# Lecture notes: a minibinder on the YubB ferredoxin-like domain

## The starting pose

The target is the YubB ferredoxin-like domain-containing protein from *Serratia*, and the binder is a 93-residue minibinder. Poses and rankings here all come from a structure prediction model, and no experiment has tested them.

Target sequence: MPNWCANRIIVTGKPEQLTAVTDFARDEGEVSFFNEADVDVTAFEGTVQIDFDTRWAPPECADIRALSKQFSCHVIHTFSESGEGFCGYHVYACGECIDSASDDLEWSEERDEYGYARVVGPEYVLGNVPNYGG

Starting design: SSSEELEELLDKLYAFLEENDDFDGIDIDSVDVRPRRAEEIETDEDINRVVVILQRLIMRIFRNGIDSEASQRLLAALNRALAALVDVRIERQ

Modelled complex:
């Protein structure tokens, strides 16, 4: 059984580009990194959020970079894997990675009613992934 | 032009942020957005710097929760600015 890496892609661009990305995410679920688990697409005005899980690790940077180039869009990709305790983000602009970070997950000292510590950092991962993986 | 559209969008974004300066704990002054006007965007590096700033604001909005009307209006403004930056990048090529 793999550790699951949780991923969120936030895509911004022109409306026609966002429609094309949405169609790609829904049609390509069997062919690419979107097909490892259910893909959850949420649309906002001018933005599309795509949540998905991958086995062990986030998708290769080249795959997300190619998506941002193909659809001429800006992409934030945030990921978290709590089994190995890592997270990160990459920002892509029309086929180029222009910002990135990779860090260990930070854990609370306090535990919930089930004995689990919660993720408390780094700040960029909080609220920017669908879950923290594991 | 794309540069004129971008300047108008950035002006609207700054006006919105000024009206909502305590928006969900976002410290707008901690991001270097205010001094970046459209006419100061001359290179691909300048474009990328603005994109990174706007994307980090988007990440902060998501951290604070995007269920309020104010959050969604800010997100829409940021997205319009980001879309205009695609056009500026293309025009420079």
């Amino acid at each position: 059984m793999p550790n699951w890496c949780a991923n969120r892609i936030i895509v911004t661009g022109k409306p026609e580009q966002l429609t094309a990305v949405t169609d790609f995410a829904r049609d390509e679920g069997e062919v690419s990194f979107f097909n490892e688990a259910d893909v959850d697409v949420t649309a906002f005005e001018g933005t599309v959020q795509i949540d998905f899980d991958t086995r062990w690790a986030p998708p290769e940077c080249a795959d997300i970079r190619a998506l941002s180039k193909q659809f001429s869009c800006h992409v934030i990709h945030t990921f978290s894997e709590s089994g190995e305790g890592f997270c990160g983000y990459h920002v892509y602009a029309c086929g180029e990675c222009i910002d990135s970070a990779s860090d260990d997950l930070e854990w609370s000292e306090e535990r919930d009613e089930y004995g689990y510590a919660r993720v408390v950092g780094p700040e960029y991962v909080l609220g920017n992934v669908p879950n923290y993986g594991g | 032009s794309s540069s004129e559209e971008l300047e108008e969008l950035l002006d609207k974004l700054y006006a919105f942020l000024e009206e909502n300066d305590d928006f969900d704990g976002i410290d707008i002054d901690s991001v270097d957005v205010r001094p970046r006007r459209a006419e100061e965007i001359e290179t691909d590096e300048d474009i990328n710097r603005v994109v990174v700033i706007l994307q980090r604001l988007i990440m902060r909005i998501f951290r604070n929760g995007i269920d309020s009307e104010a959050s969604q209006r800010l997100l829409a403004a940021l997205n319009r600015a980001l879309a205009a930056l695609v056009d500026v990048r293309i025009e420079r090529q």

Two binder helices make the interface. Helix 2 carries N48, V51, V52, Q55, R56, I58, M59, F62 and R63. Its nonpolar residues lie over target strands that include I10, I76 and I98. Helix 3 carries L75, A76, N79, R80, L82, V86, D87 and R89, which face the target's F44–T47 stretch, T12, K14, H74 and C94. Charged pairs sit around these contacts: binder R56 with target D99, R63 with E123, R80 with E45, and D87 with K14.

A mutation such as M59Y replaces binder residue M59 with tyrosine. Each new design is compared with the incumbent, the best design so far. The starting design is the first incumbent.

## The center of helix 2 and the face of helix 3

The first design carries M59Y, in the middle of helix 2. It ranks far lower, so the incumbent stays. M59 touches the target's I76, Y89 and N128, and its backbone hydrogen-bonds to N128. The model cannot place Y59 with confidence. Tyrosine is bulkier and more rigid than methionine, which may make it a poor fit here.

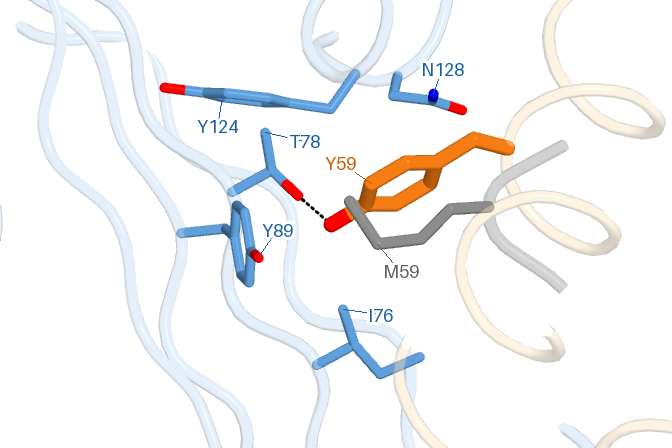
M59Y with the target's I76, T78, Y89, Y124 and N128; the old side chain is gray, the new one orange and the target residues blue. Throughout, dashed lines are the polar contacts of just the one model drawn; the description keeps to bonds found in a majority of the models.

A76R, on helix 3, comes out behind in the prediction, and the incumbent is unchanged. A76 makes a small contact with the target's E45. R76 keeps that contact and adds a salt bridge to E45, yet the ranking drops. Binder R80 already pairs with E45, so a second positive charge may add little.

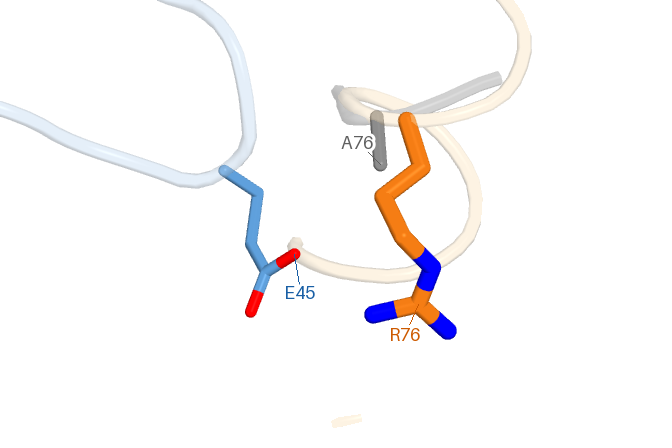
A76R with the target's E45.

N79L, one helical turn along from A76, brings a large predicted loss and is not carried forward. N79 sits against T12, G46 and T47, and its side chain hydrogen-bonds to T47 and to the backbone of E45 and G46. L79 has no reliable placement. Leucine cannot form hydrogen bonds with its side chain, which probably matters beside so many polar partners.

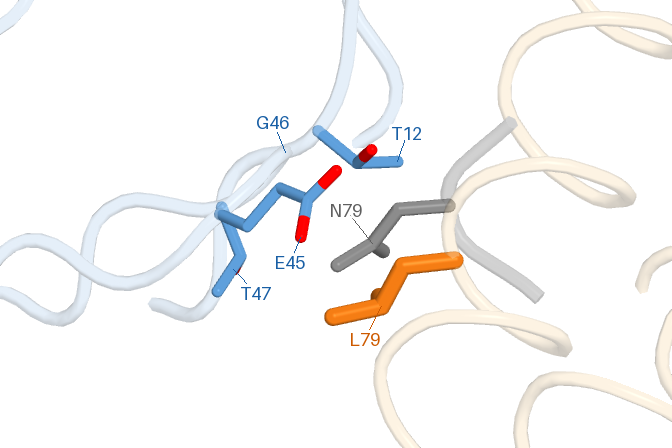
N79L with the target's T12, E45, G46 and T47.

## The D99 and C94 edge, and the F44 patch

The next design pairs R56V on helix 2 with R89Y near the end of helix 3. Predicted affinity is far lower, and the starting design remains the incumbent. R56 forms a salt bridge with the target's D99, while R89 rests on C94. Neither replacement is placed confidently. Valine has no charge to offer D99, a plausible part of the loss, but the two mutations cannot be separated.

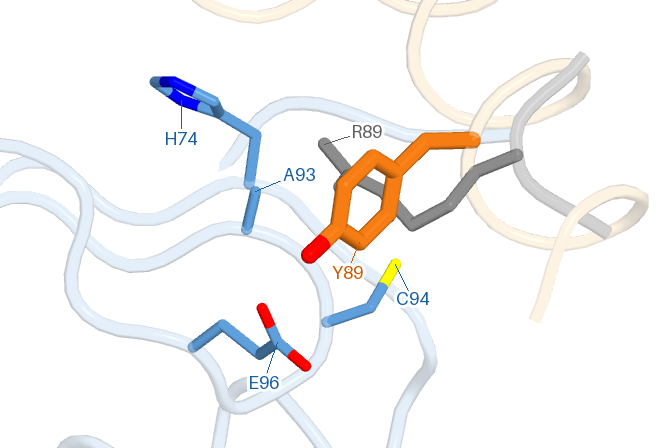
R89Y with the target's H74, A93, C94 and E96.

L75K, on helix 3, ranks far lower, and the incumbent holds. L75 lies against the target's F44, a nonpolar contact. The model gives K75 no dependable position. The likely reason is that lysine puts a charge where an aromatic ring had a greasy neighbor.

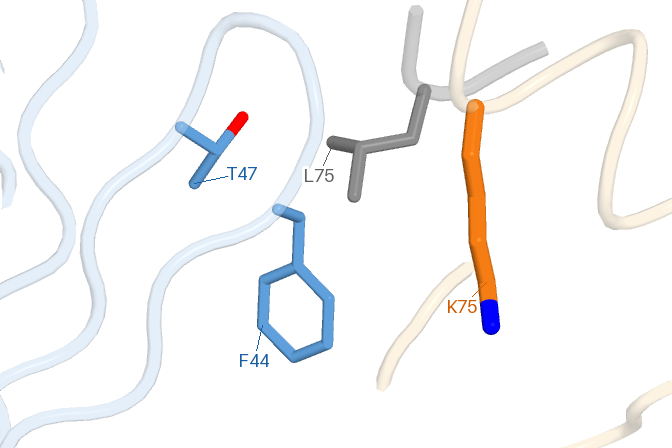
L75K with the target's F44 and T47.

F62T, on helix 2, also falls far behind in the prediction and is dropped. F62 covers the target's I10 and F44. T62 cannot be positioned with confidence, and threonine is probably too small to replace the contact that phenylalanine makes.

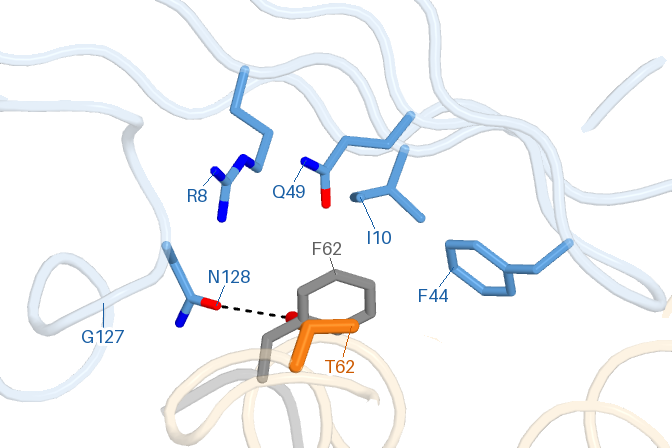
F62T with the target's R8, I10, F44, Q49, G127 and N128.

V51A and F62M come together in the next design, which ranks lower, leaving the incumbent in place. V51 touches the target's H74 and I98, and the smaller A51 hardly reaches either. M62 still covers I10 and F44. Elsewhere, N79 loses its hydrogen bonds to T47 and to the backbone of E45. The pair alone does not show which mutation costs more.

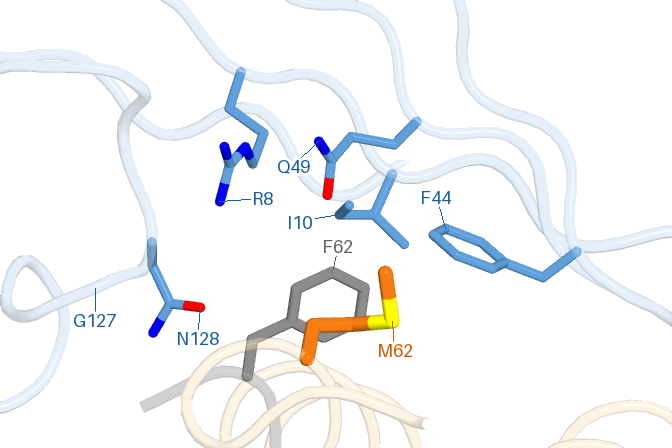
F62M, from the design that also carries V51A, with the target's R8, I10, F44, Q49, G127 and N128.

F62M by itself gives a large predicted loss, so F62 stays. This time M62 has no confident placement near I10 and F44. The mutation is therefore harmful without any help from V51A. Why it ranks even lower alone than in the pair is not clear from the contacts.

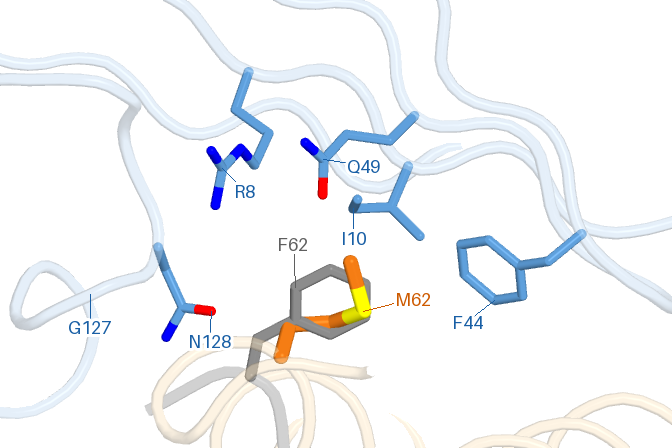
F62M alone with the target's R8, I10, F44, Q49, G127 and N128.

R56E joins R89H in a design that ranks far lower, and the incumbent survives again. R56 had paired with the target's D99 and R89 had rested on C94; neither new side chain is placed reliably. Glutamate would bring a negative charge toward the negative D99, a likely source of repulsion. As before, the shares of the two mutations remain unknown.

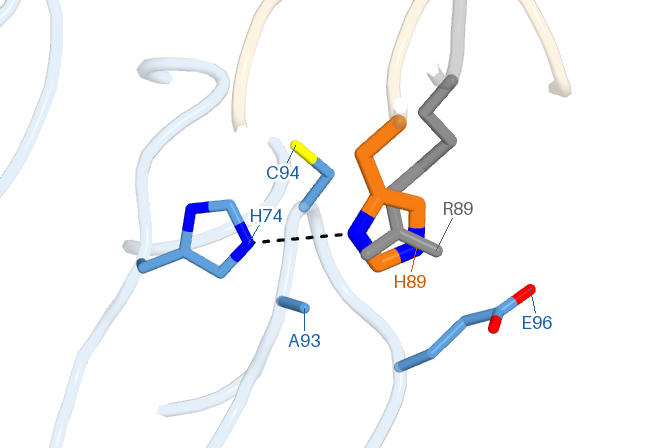
R89H with the target's H74, A93, C94 and E96.

## The I76 strand and the Q49 neighborhood

Q55M, on helix 2, ranks higher and becomes the new incumbent. Q55 touches the target's I76 and V91. M55 keeps both and adds H74 and V75, while M59 gains contact with Y124. Methionine is nonpolar where glutamine is polar, which probably suits this largely greasy patch.

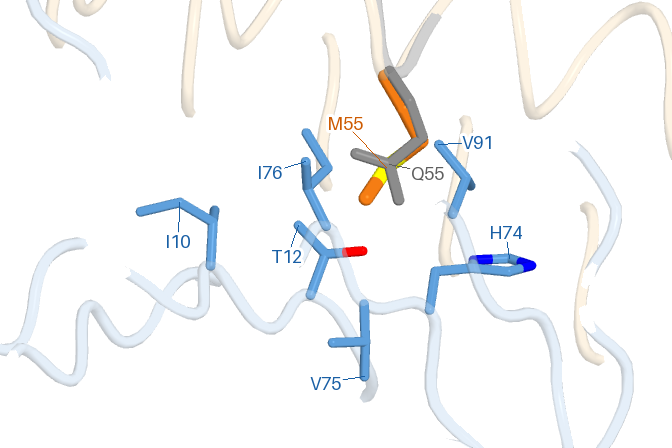
Q55M with the target's I10, T12, H74, V75, I76 and V91.

F62Y, added to Q55M, is another predicted gain, and it takes over as the incumbent. Y62 keeps I10, trades F44 for R8 and hydrogen-bonds to the target's Q49. L75 also loses F44, but R89 gains a hydrogen bond to H74, as does the backbone of L82. The tyrosine hydroxyl, which phenylalanine lacks, offers a simple explanation: it gives polar Q49 a partner.

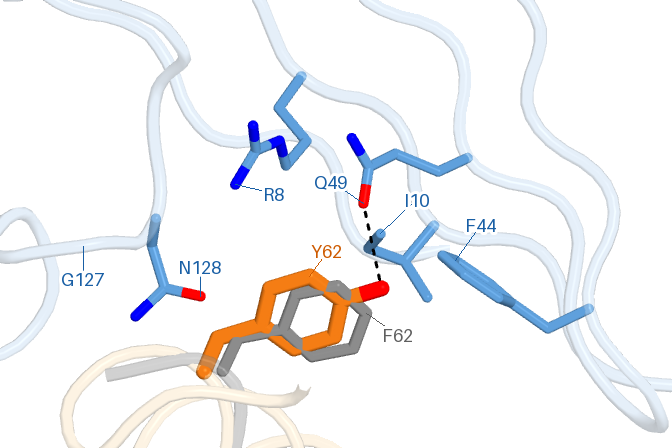
F62Y with the target's R8, I10, F44, Q49, G127 and N128.

## The E123 corner and the outer contacts

R63K on helix 2 and L82V on helix 3 are tested together. The design ranks far lower and is set aside. K63 keeps every contact of R63: E123, L126 and the salt bridge to E123. V82 still touches T12 and H74, but its backbone hydrogen bond to H74 disappears, as does the R80 salt bridge to E45. These changes look modest beside so large a drop, and neither mutation can be singled out.

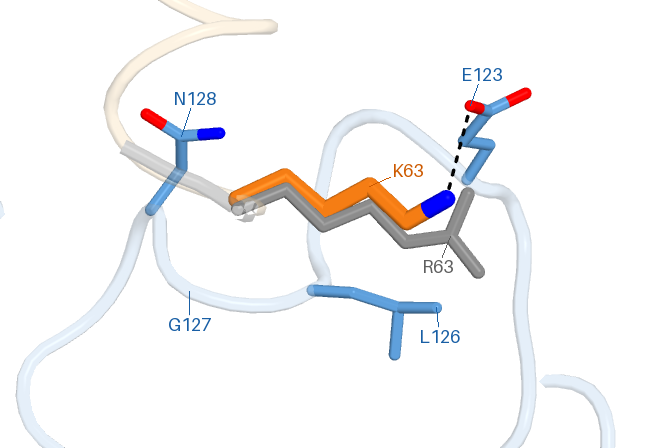
R63K with the target's E123, L126, G127 and N128.

Q72K, at the start of helix 3, comes out behind, so Q72 is kept. Q72 has only slight contact with the target's F44, whereas K72 rests on both F44 and E45. Meanwhile R80 loses its salt bridge to E45, and R89 its hydrogen bond to H74. More contact at position 72 does not bring a better ranking, and the listed contacts do not settle why.

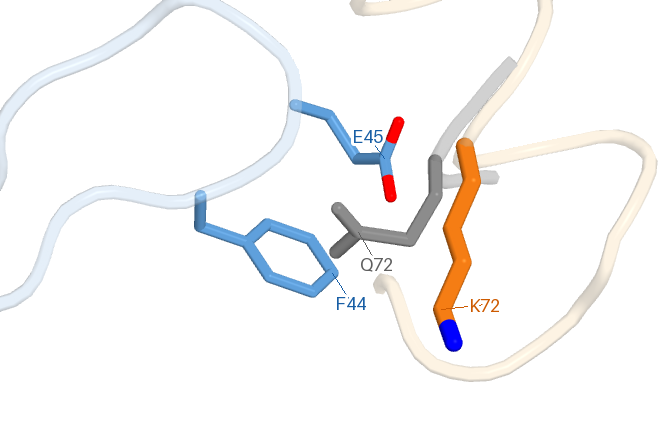
Q72K with the target's F44 and E45.

N48Y, near the start of helix 2, has far lower predicted affinity and leaves the incumbent as it was. N48 touches only I98. Y48 reaches A93, E96 and I98 and hydrogen-bonds to E96, so its local contacts look richer. The hydrogen bonds to H74 from R89 and from the L82 backbone are lost, along with the R80 salt bridge. Whether those losses drive the result is uncertain.

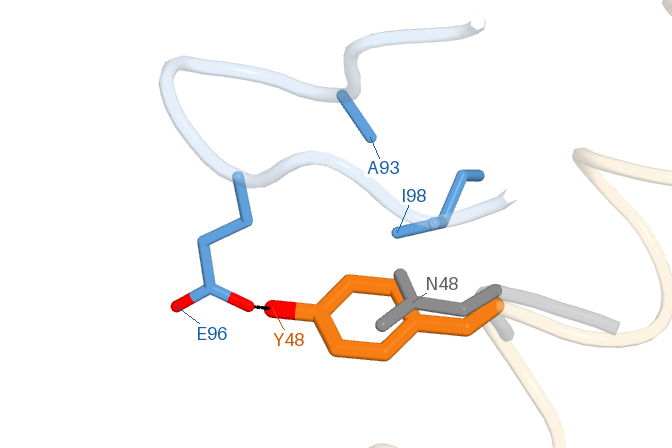
N48Y with the target's A93, E96 and I98.

V52N and R63Y, both on helix 2, make a design that ranks about level with the incumbent, which is retained. N52 still sits on I98 and D99 and adds a hydrogen bond to D99. Y63 stays on E123 and L126 but, being uncharged, gives up the salt bridge to E123. The two changes may offset each other. Both hydrogen bonds to H74 vanish here too, so their loss need not mean a lower ranking.

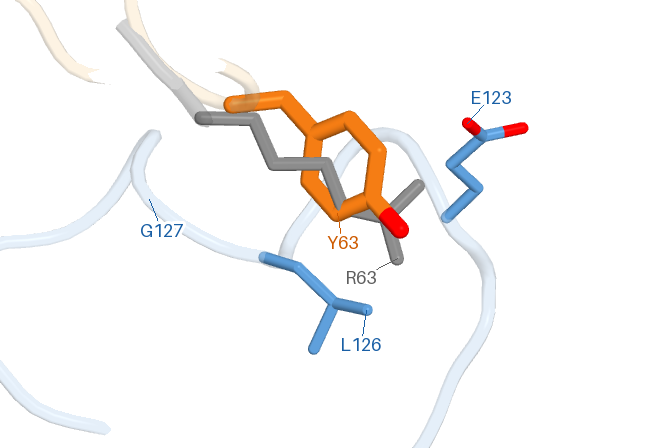
R63Y with the target's E123, L126 and G127.

## Positions 59, 62 and 79

Y62T and N79Q are combined next, and the design falls far behind; the incumbent keeps Y62 and N79. T62 turns to F44 and loses R8, I10 and the hydrogen bond to Q49. Q79 touches only G46, where N79 also reached T12 and hydrogen-bonded to the backbone of G13 and G46. Both positions lose polar partners, a reasonable explanation that does not divide the blame.

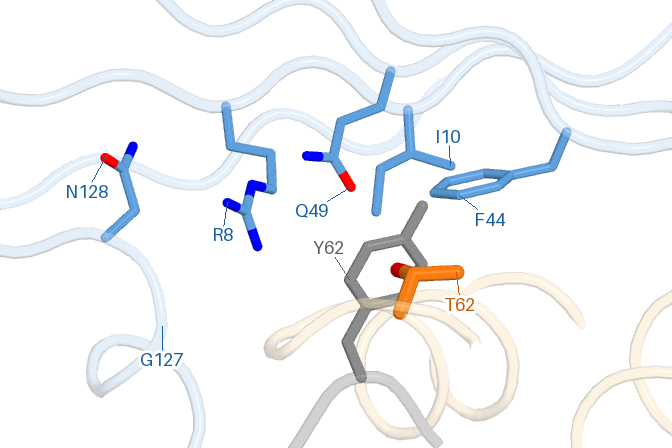
Y62T with the target's R8, I10, F44, Q49, G127 and N128.

M59L and Y62R, both on helix 2, rank higher together and become the incumbent. L59 keeps I76 and the backbone hydrogen bond to N128 but drops Y89 and Y124. R62 keeps I10 and the hydrogen bond to Q49, although it sits near the target's R8, which has the same charge. R56 exchanges its D99 salt bridge for contact with Y89. Retaining the Q49 bond may help offset the crowded charge, but the gain belongs to the pair.

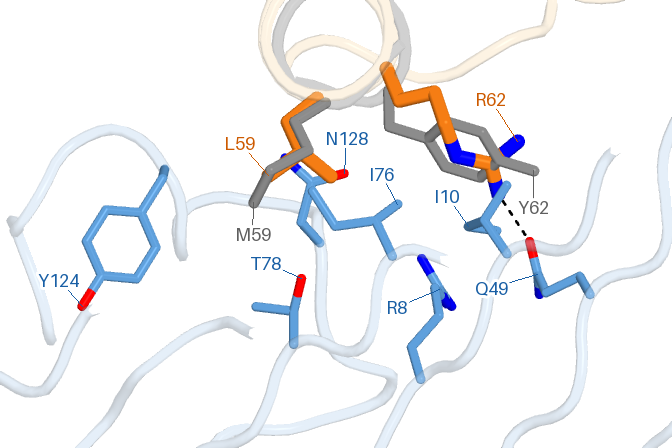
Y62R and M59L with the target's R8, I10, Q49, I76, T78, Y124 and N128.

The last incumbent is the best design overall, and it ranks far higher than the start. It differs by three mutations: Q55M, M59L and F62R.

Final design: SSSEELEELLDKLYAFLEENDDFDGIDIDSVDVRPRRAEEIETDEDINRVVVILMRLILRIRRNGIDSEASQRLLAALNRALAALVDVRIERQ

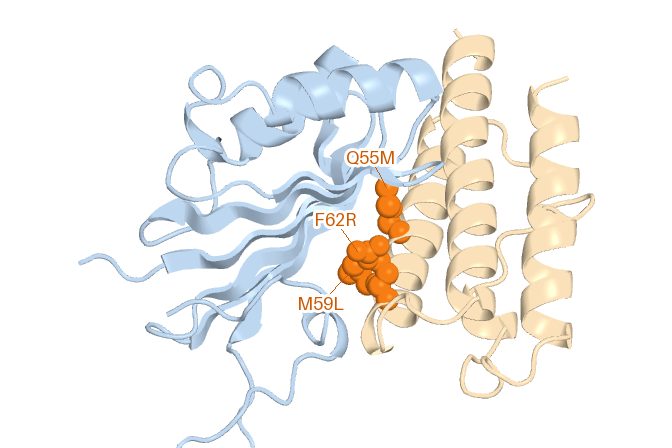
The whole final complex, with the target pale blue, the binder pale orange and the side chains that differ from the start as orange spheres.

## What this target wants from a binder

The predictions favor a nonpolar center on helix 2. Position 55 does well with methionine against the target's H74, V75, I76 and V91. Position 59 suits a flexible or compact nonpolar side chain near I76 and N128: tyrosine fares badly, while leucine appears only in a winning pair.

Position 62 favors a side chain that covers I10 and also hydrogen-bonds to Q49. Tyrosine shows this on its own; arginine does so alongside M59L. Threonine and methionine are best avoided.

On helix 3, asparagine at 79 is the safest choice beside T12, G46 and T47. Leucine fails there alone, and glutamine fails in a pair. Position 75 should stay nonpolar near F44, and extra positive charge at 72 or 76 is not favored, even with E45 close by.

At the edges, the evidence is less direct. Keeping arginine at 56 and 89 is prudent, since both paired replacements rank far lower. At 63, arginine pairs with E123, but tyrosine holds level when V52N comes with it. Position 48 favors the small asparagine over tyrosine. That result carries a broader lesson: in these predictions, adding contacts at one position does not guarantee a better design.